Engineer: A phenylalanine in a loop, next to a leucine, stands out at this site on a DUF447 family protein from an Archaeoglobi archaeon. The binder is a nanobody, numbered sequentially along its chain.

Target: MIEEFGIEKGIYEVIVTTKDLFNEFNAAPMGLISDESGFHFMIYTDTRTFTNIIETEELCVNFVFDPLLYVRSAFTRIPRDEFREEDGAVFLKDADAWIWGRARISEEGEPRRVDFIPEKSRIVRRVIRPVNRGFNSIIEATIHATRFILSGEERYLEWIKHHFAIVEKCGSSRDKEAMEELKKYIEDFSE

Starting binder: QVQLVETGGGLVQPGGSLRLSCTASGFTSRIKVATWYRQAPGKQRELVAVIELITGRTNYTDSVRGRFTISRDNTKNMVYLQMNSLKPEDTAVYYCNVNKSSSWGQGTQVTVSS

Predicted complex (target, then binder):
Amino acid sequence: MIEEFGIEKGIYEVIVTTKDLFNEFNAAPMGLISDESGFHFMIYTDTRTFTNIIETEELCVNFVFDPLLYVRSAFTRIPRDEFREEDGAVFLKDADAWIWGRARISEEGEPRRVDFIPEKSRIVRRVIRPVNRGFNSIIEATIHATRFILSGEERYLEWIKHHFAIVEKCGSSRDKEAMEELKKYIEDFSE
Amino acid sequence: QVQLVETGGGLVQPGGSLRLSCTASGFTSRIKVATWYRQAPGKQRELVAVIELITGRTNYTDSVRGRFTISRDNTKNMVYLQMNSLKPEDTAVYYCNVNKSSSWGQGTQVTVSS
């Protein structure tokens, strides 16, 4: 099941979908950590993802290669019609694959460790995706933007500018659309 | 073994108020979520209110939003449901639950009639 995804030790950028007890859905990007103990996330306890996990102890990992969806999941609510359900699993319709399972919350820590135990997965589409530096730079710029909003540190702006230059040179039209979306959330890019 | 005891039900006129209490014992792990459900005669048990005990976040079914308040008392280790502006359709047996336990208490009857 999991061996098909080629996950080695490391941190993988995914979009996590969750639901609460009233069946309201959420999507947020985060790093899936793979190590000797299995899979886990480090999740801040004031996030919608964490509160949904408290309630249902479930999550779904989505492998998404749409840079605009990735940016939007970081900064906005994803509309319900972007989600699908299958046998209790809640996933994104545009994911190439998803892995659903149980989430176990550690007793303490901030950010809080949440162990992920896969139970079901689906490969929706098998697409060969050549490496695109523009796509990779959207991922990096989005991460830096979330940290800049949190901290205000100037170095994050410089790193975002660096990555935007790579998007301009190497990115697809969709990557450039994602860059323009990301600029909306960073006051300094309204010049 | 988890034991759940609900109290505070009774007979009340429309527009009245009641406060339900929930005591949970016999659990071996931290209580992370507490809920109130209700069951009217001939109906399935339905979720009414949720409180996340780690964060304090609450949520409610639409028919009670703005009228019911779920809360906790950290000093007494208790969970409450304050029910205001009660309507005849709120008539039901009310049950609490913690951590989605398969164990249920006897519940407490709430009857709203003129």

Where does the binder sit?

Analyst: Its L47, V50 and N59 gather around that phenylalanine, the target's F22, while CDR2 lies against the helix bearing the target's F50, T51, I54 and E55. Every structure and outcome here is computed, and none is measured.

Engineer: Do K32Y and A34E together, both in CDR1, give better affinity than the starting design?

Analyst: Yes, better predicted affinity, so this variant becomes the baseline. K32 only grazes the target's I54 and E57, whereas Y32 packs against its T45, F50 and I54 and hydrogen-bonds to its R112. Tyrosine plausibly suits a hydrophobic patch with a polar edge. Position 34 makes no lasting contact either way, but the changes arrive together and the pose shifts, so neither gets sole credit.

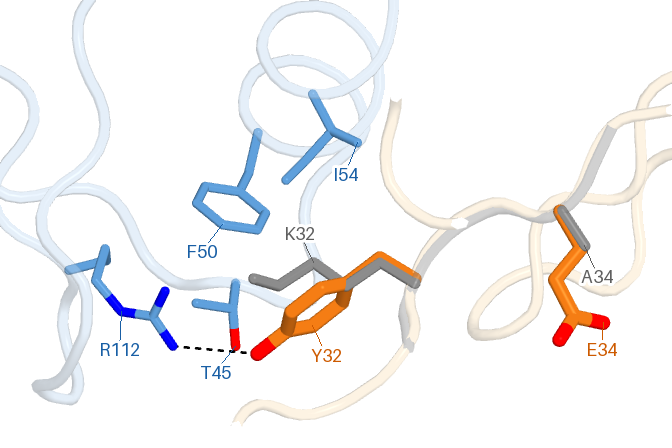
K32Y and A34E near target T45, F50, I54 and R112, with the old binder laid onto the new pose, old side chains gray, new ones orange and target residues blue. Only one of the repeated predictions is pictured each time, with dashes for its possible hydrogen bonds; the discussion ignores those that don't recur across predictions.

Engineer: Can the E52N variant, in CDR2, out-bind the baseline?

Analyst: No, it is predicted to fall short. E52 sits near the target's D20 and E55, which share its charge, but it also packs against T51. The shorter asparagine merely brushes the target's T51 and I54, and the binder's Y32 loses its contacts with T45, F50 and R112. Lost packing seems to outweigh any relief from repulsion.

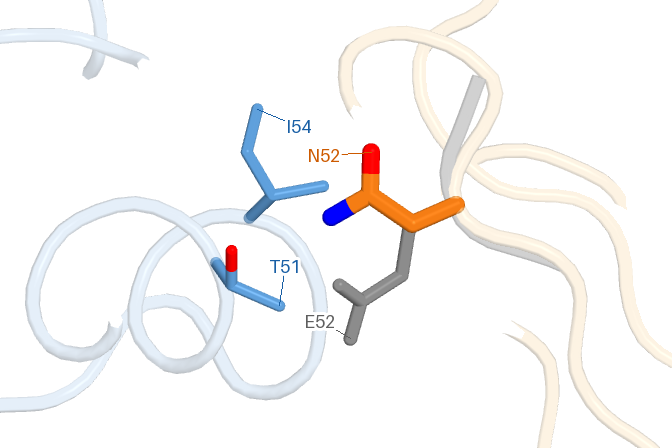
E52N beside target T51 and I54, with the old binder laid onto the new pose.

Engineer: Is E52F a stronger binder than the baseline, or a weaker one?

Analyst: A far weaker one in the predictions. No reliable pose emerges, so there are no new contacts to read. A rigid, nonpolar ring may fit poorly where glutamate lies between the target's T51 and two carboxylates.

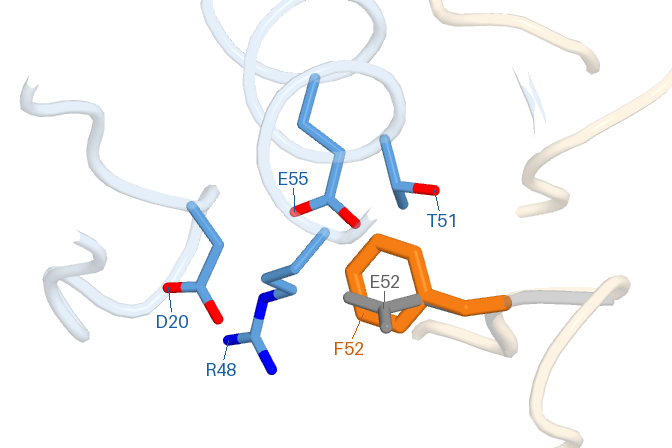
E52F laid onto the earlier pose, near target D20, R48, T51 and E55.

Engineer: Does R57P, also in CDR2, give the target a stronger partner?

Analyst: No, a much weaker one is predicted. In the baseline, R57 forms a salt bridge with the target's E24, despite the nearby positive R48. Proline holds no contact, the pose moves, and the binder's N59 loses its hydrogen bond to E24. Proline also restricts the backbone, so the damage may go beyond the missing charge.

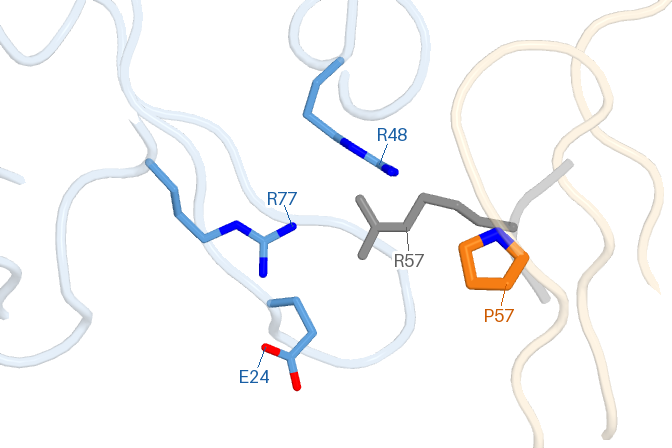
R57P with target E24, R48 and R77.

Engineer: Does Y32W make the binder bind better?

Analyst: No, predicted binding is far worse, and the complex has no dependable arrangement. Tyrosine both packs against the target's F50 patch and reaches R112 with its hydroxyl. Tryptophan is bulkier and lacks that hydroxyl, so being aromatic is apparently not enough.

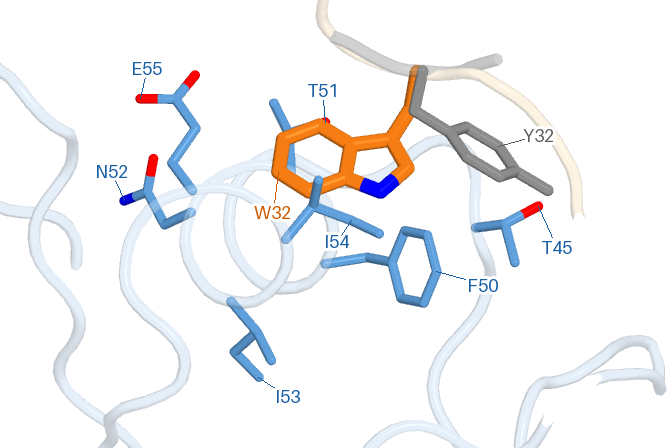
Y32W laid onto the earlier pose, near target T45 and the stretch from F50 to E55.

Engineer: Does K100G, in CDR3, improve affinity?

Analyst: No, predicted affinity is about equal, and the baseline keeps its lysine. K100 rests against the target's E57, while glycine makes no lasting contact. That touch seems to contribute little in this baseline.

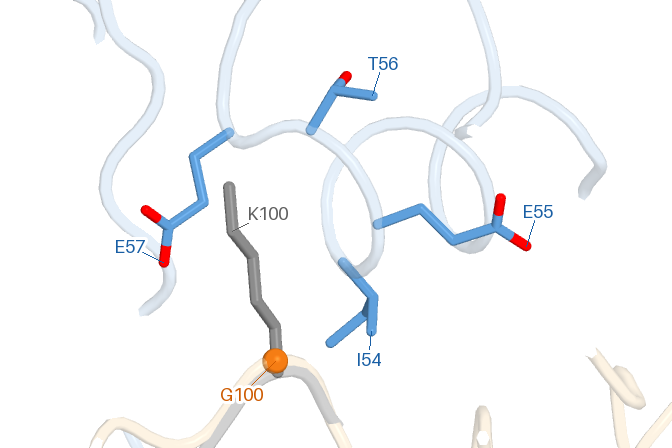
K100G with target I54, E55, T56 and E57.

Engineer: Can a variant with S29N in CDR1 and N59S in CDR2 out-bind the baseline?

Analyst: No, it falls short in the predictions. Position 29 only skims the target, at E107 before and at E107 and E108 after. S59 still packs against the target's F22 but lacks asparagine's hydrogen bond to E24, and the binder's R57 loses its salt bridge there too. Weaker contact with E24 is a plausible cause, though the two changes are not separated.

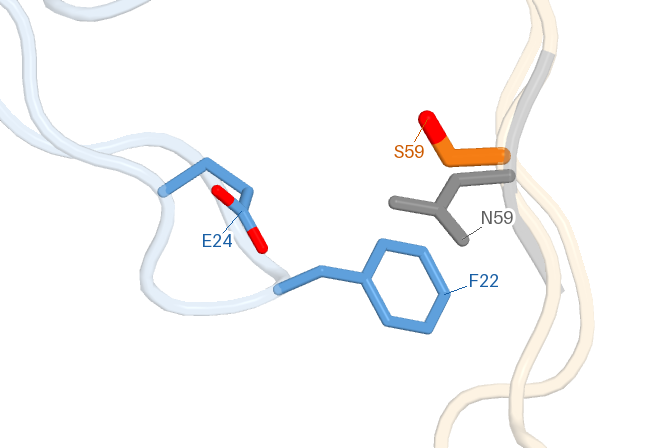
N59S with target F22 and E24.

Engineer: Which describes R57D with the CDR3 change N99V, stronger or weaker?

Analyst: Far weaker, by prediction, with no trustworthy pose. Aspartate puts a negative charge where R57 pairs with the target's E24, and valine replaces an asparagine that packs against the target's I54. Repulsion from E24 is a reasonable suspicion, but either change could be responsible.

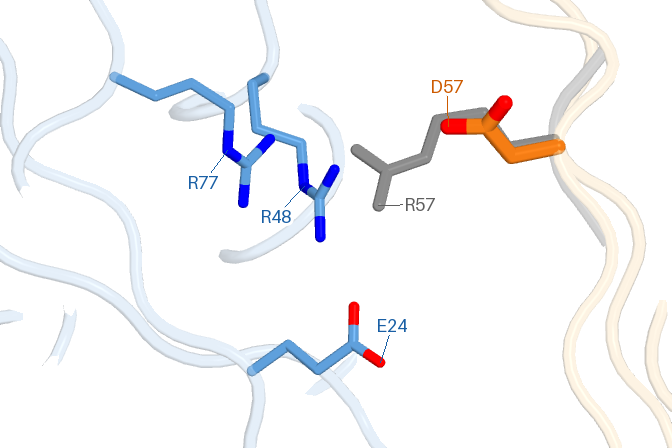
R57D laid onto the earlier pose, near target E24, R48 and R77.

Engineer: Does N59D give the target a stronger partner?

Analyst: No, a much weaker predicted partner, and its placement is uncertain. N59 packs against the target's F22 and hydrogen-bonds to E24. Aspartate is nearly the same shape but exchanges a hydrogen-bond donor for a negative charge, which probably suits neither the carboxylate nor the ring.

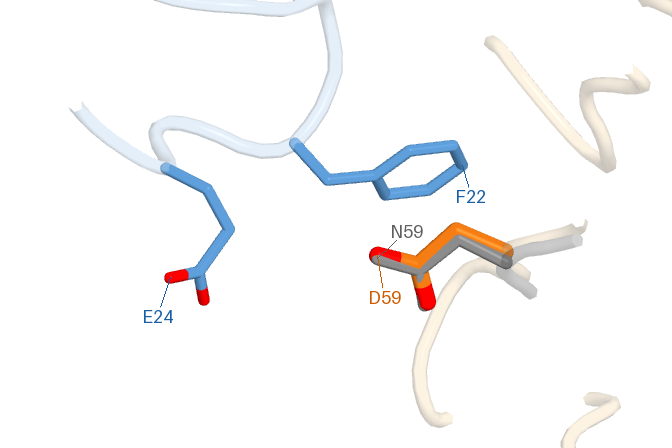
N59D with target F22 and E24.

Engineer: Does E52R make it bind better?

Analyst: Yes, predicted binding goes up, and this is the new baseline. Arginine keeps the packing against the target's T51 and replaces repulsion from D20 and E55 with salt bridges to both. The binder's V33 also gains contact with T51, although R57 gives up its bridge to E24. Taken with asparagine and phenylalanine, this suggests that the position rewards a long, flexible side chain, especially a positive one.

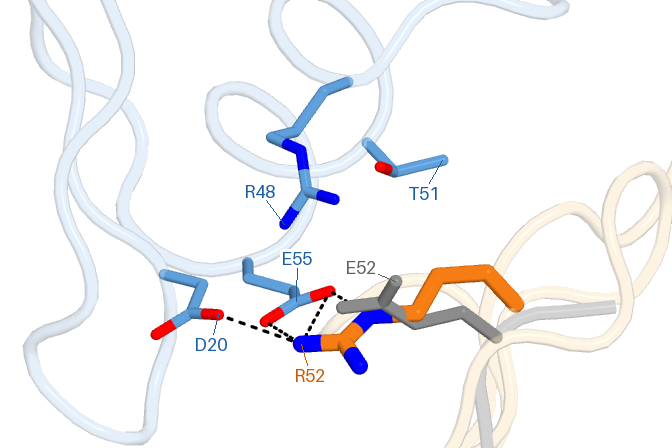
E52R with target D20, R48, T51 and E55.

Engineer: Does T28L, in CDR1, give better affinity?

Analyst: No, about equal predicted affinity, so threonine stays. Neither side chain keeps contact with the target, and the added hydrophobic surface appears to have nothing to pack against.

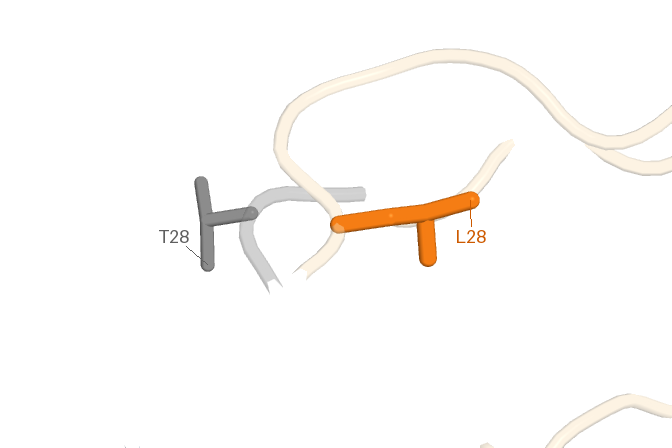
T28L, with no target residue close enough to draw.

Engineer: Can the S29D variant out-bind the baseline?

Analyst: Yes, the predictions say it can, and it becomes the baseline. S29 has no stable contact here, whereas aspartate forms a salt bridge with the target's R112, the same arginine that the binder's Y32 hydrogen-bonds to. The new bridge apparently outweighs the cost of sitting near the target's negative E108.

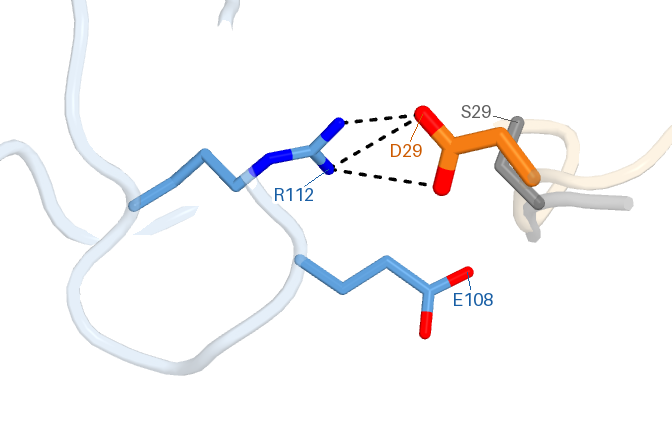
S29D with target E108 and R112.

Engineer: Is Y32R with I54L, in the binder's CDR2, stronger or weaker?

Analyst: Far weaker as modelled, with no convincing pose. Arginine removes the ring that packs against the target's F50 patch and could bring a positive charge near R112. Leucine reshapes a side chain that packs against the target's T45 and D46. Both could hurt, and this variant cannot divide the blame.

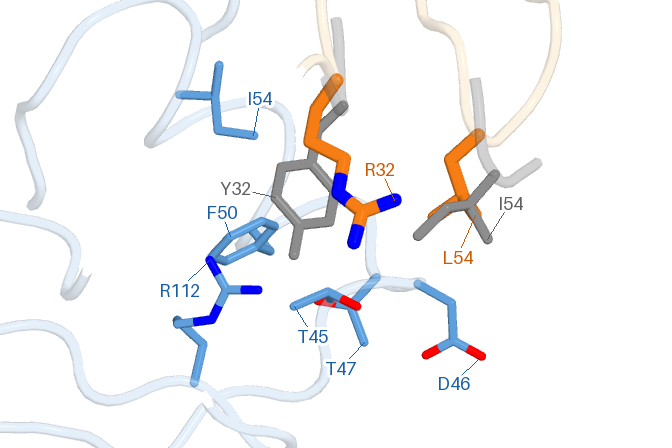
Y32R and I54L with target T45, D46, T47, F50, I54 and R112.

Engineer: Does V33I, in CDR1, give the target a stronger partner?

Analyst: No, a far weaker one is expected, and the prediction cannot place it with confidence. V33 nestles against the target's T51, I54 and E55. Isoleucine adds just one carbon, which suggests that there is little spare room against this helix.

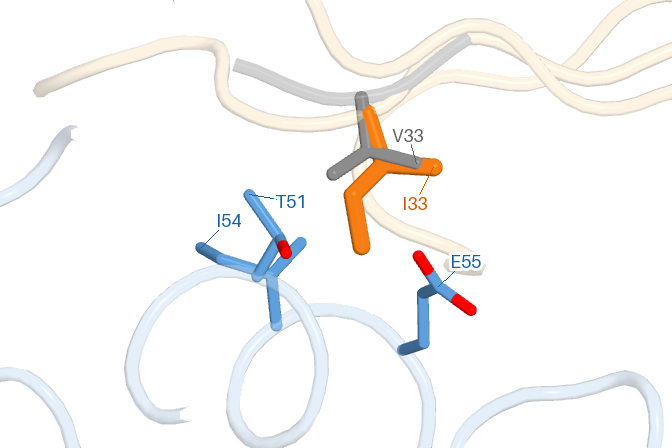
V33I laid onto the earlier pose, near target T51, I54 and E55.

Engineer: Does D29S with T55V, in CDR2, make it bind better?

Analyst: No, predicted binding is far worse. Returning to serine removes the salt bridge to the target's R112 and leaves only a glancing touch on E107. The binder's T55 just grazes the target's D46, while V55 packs against T51, and the binder's V33 and R57 both lose their contacts with T51. The drop exceeds the earlier gain from S29D, hinting that valine also does harm, perhaps by displacing those neighbors.

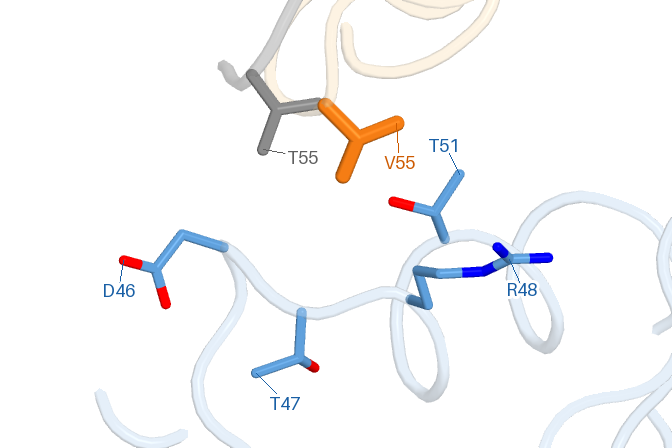
T55V with target D46, T47, R48 and T51.

Engineer: Which design is best overall?

Analyst: The baseline carrying S29D, K32Y, A34E and E52R. It is predicted to bind far better than the starting design, with a confidently modelled interface.

Final binder: QVQLVETGGGLVQPGGSLRLSCTASGFTDRIYVETWYRQAPGKQRELVAVIRLITGRTNYTDSVRGRFTISRDNTKNMVYLQMNSLKPEDTAVYYCNVNKSSSWGQGTQVTVSS

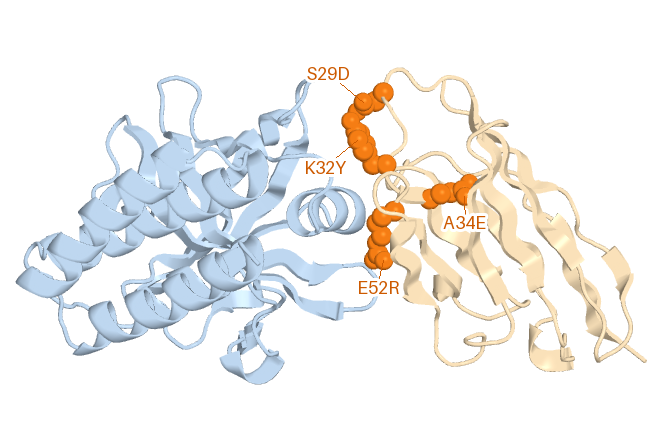
The whole final complex, with the target pale blue, the binder pale orange and the side chains that differ from the start as orange spheres.

Engineer: What does this target want from a binder?

Analyst: The predictions favor close packing along its helix, flanked by complementary charges. On the binder, that means tyrosine at 32 against the target's T45, F50 and I54, a compact valine at 33, arginine at 52 bridging the target's D20 and E55, and aspartate at 29 pairing with its R112.

They also favor keeping the binder's R57, which ends up hydrogen-bonded to the target's T51, and a neutral asparagine at 59, which joins L47 and V50 around the target's F22. The change at 28 makes little difference, as does the one at 100, although K100 forms a salt bridge with the target's E57 in the final model.

They disfavor extra bulk at binder positions 32 and 33, a short amide or an aromatic ring at 52, proline at 57 and a negative charge at 59. Removing a repulsion or adding a contact is not expected to help if it costs the packing around it.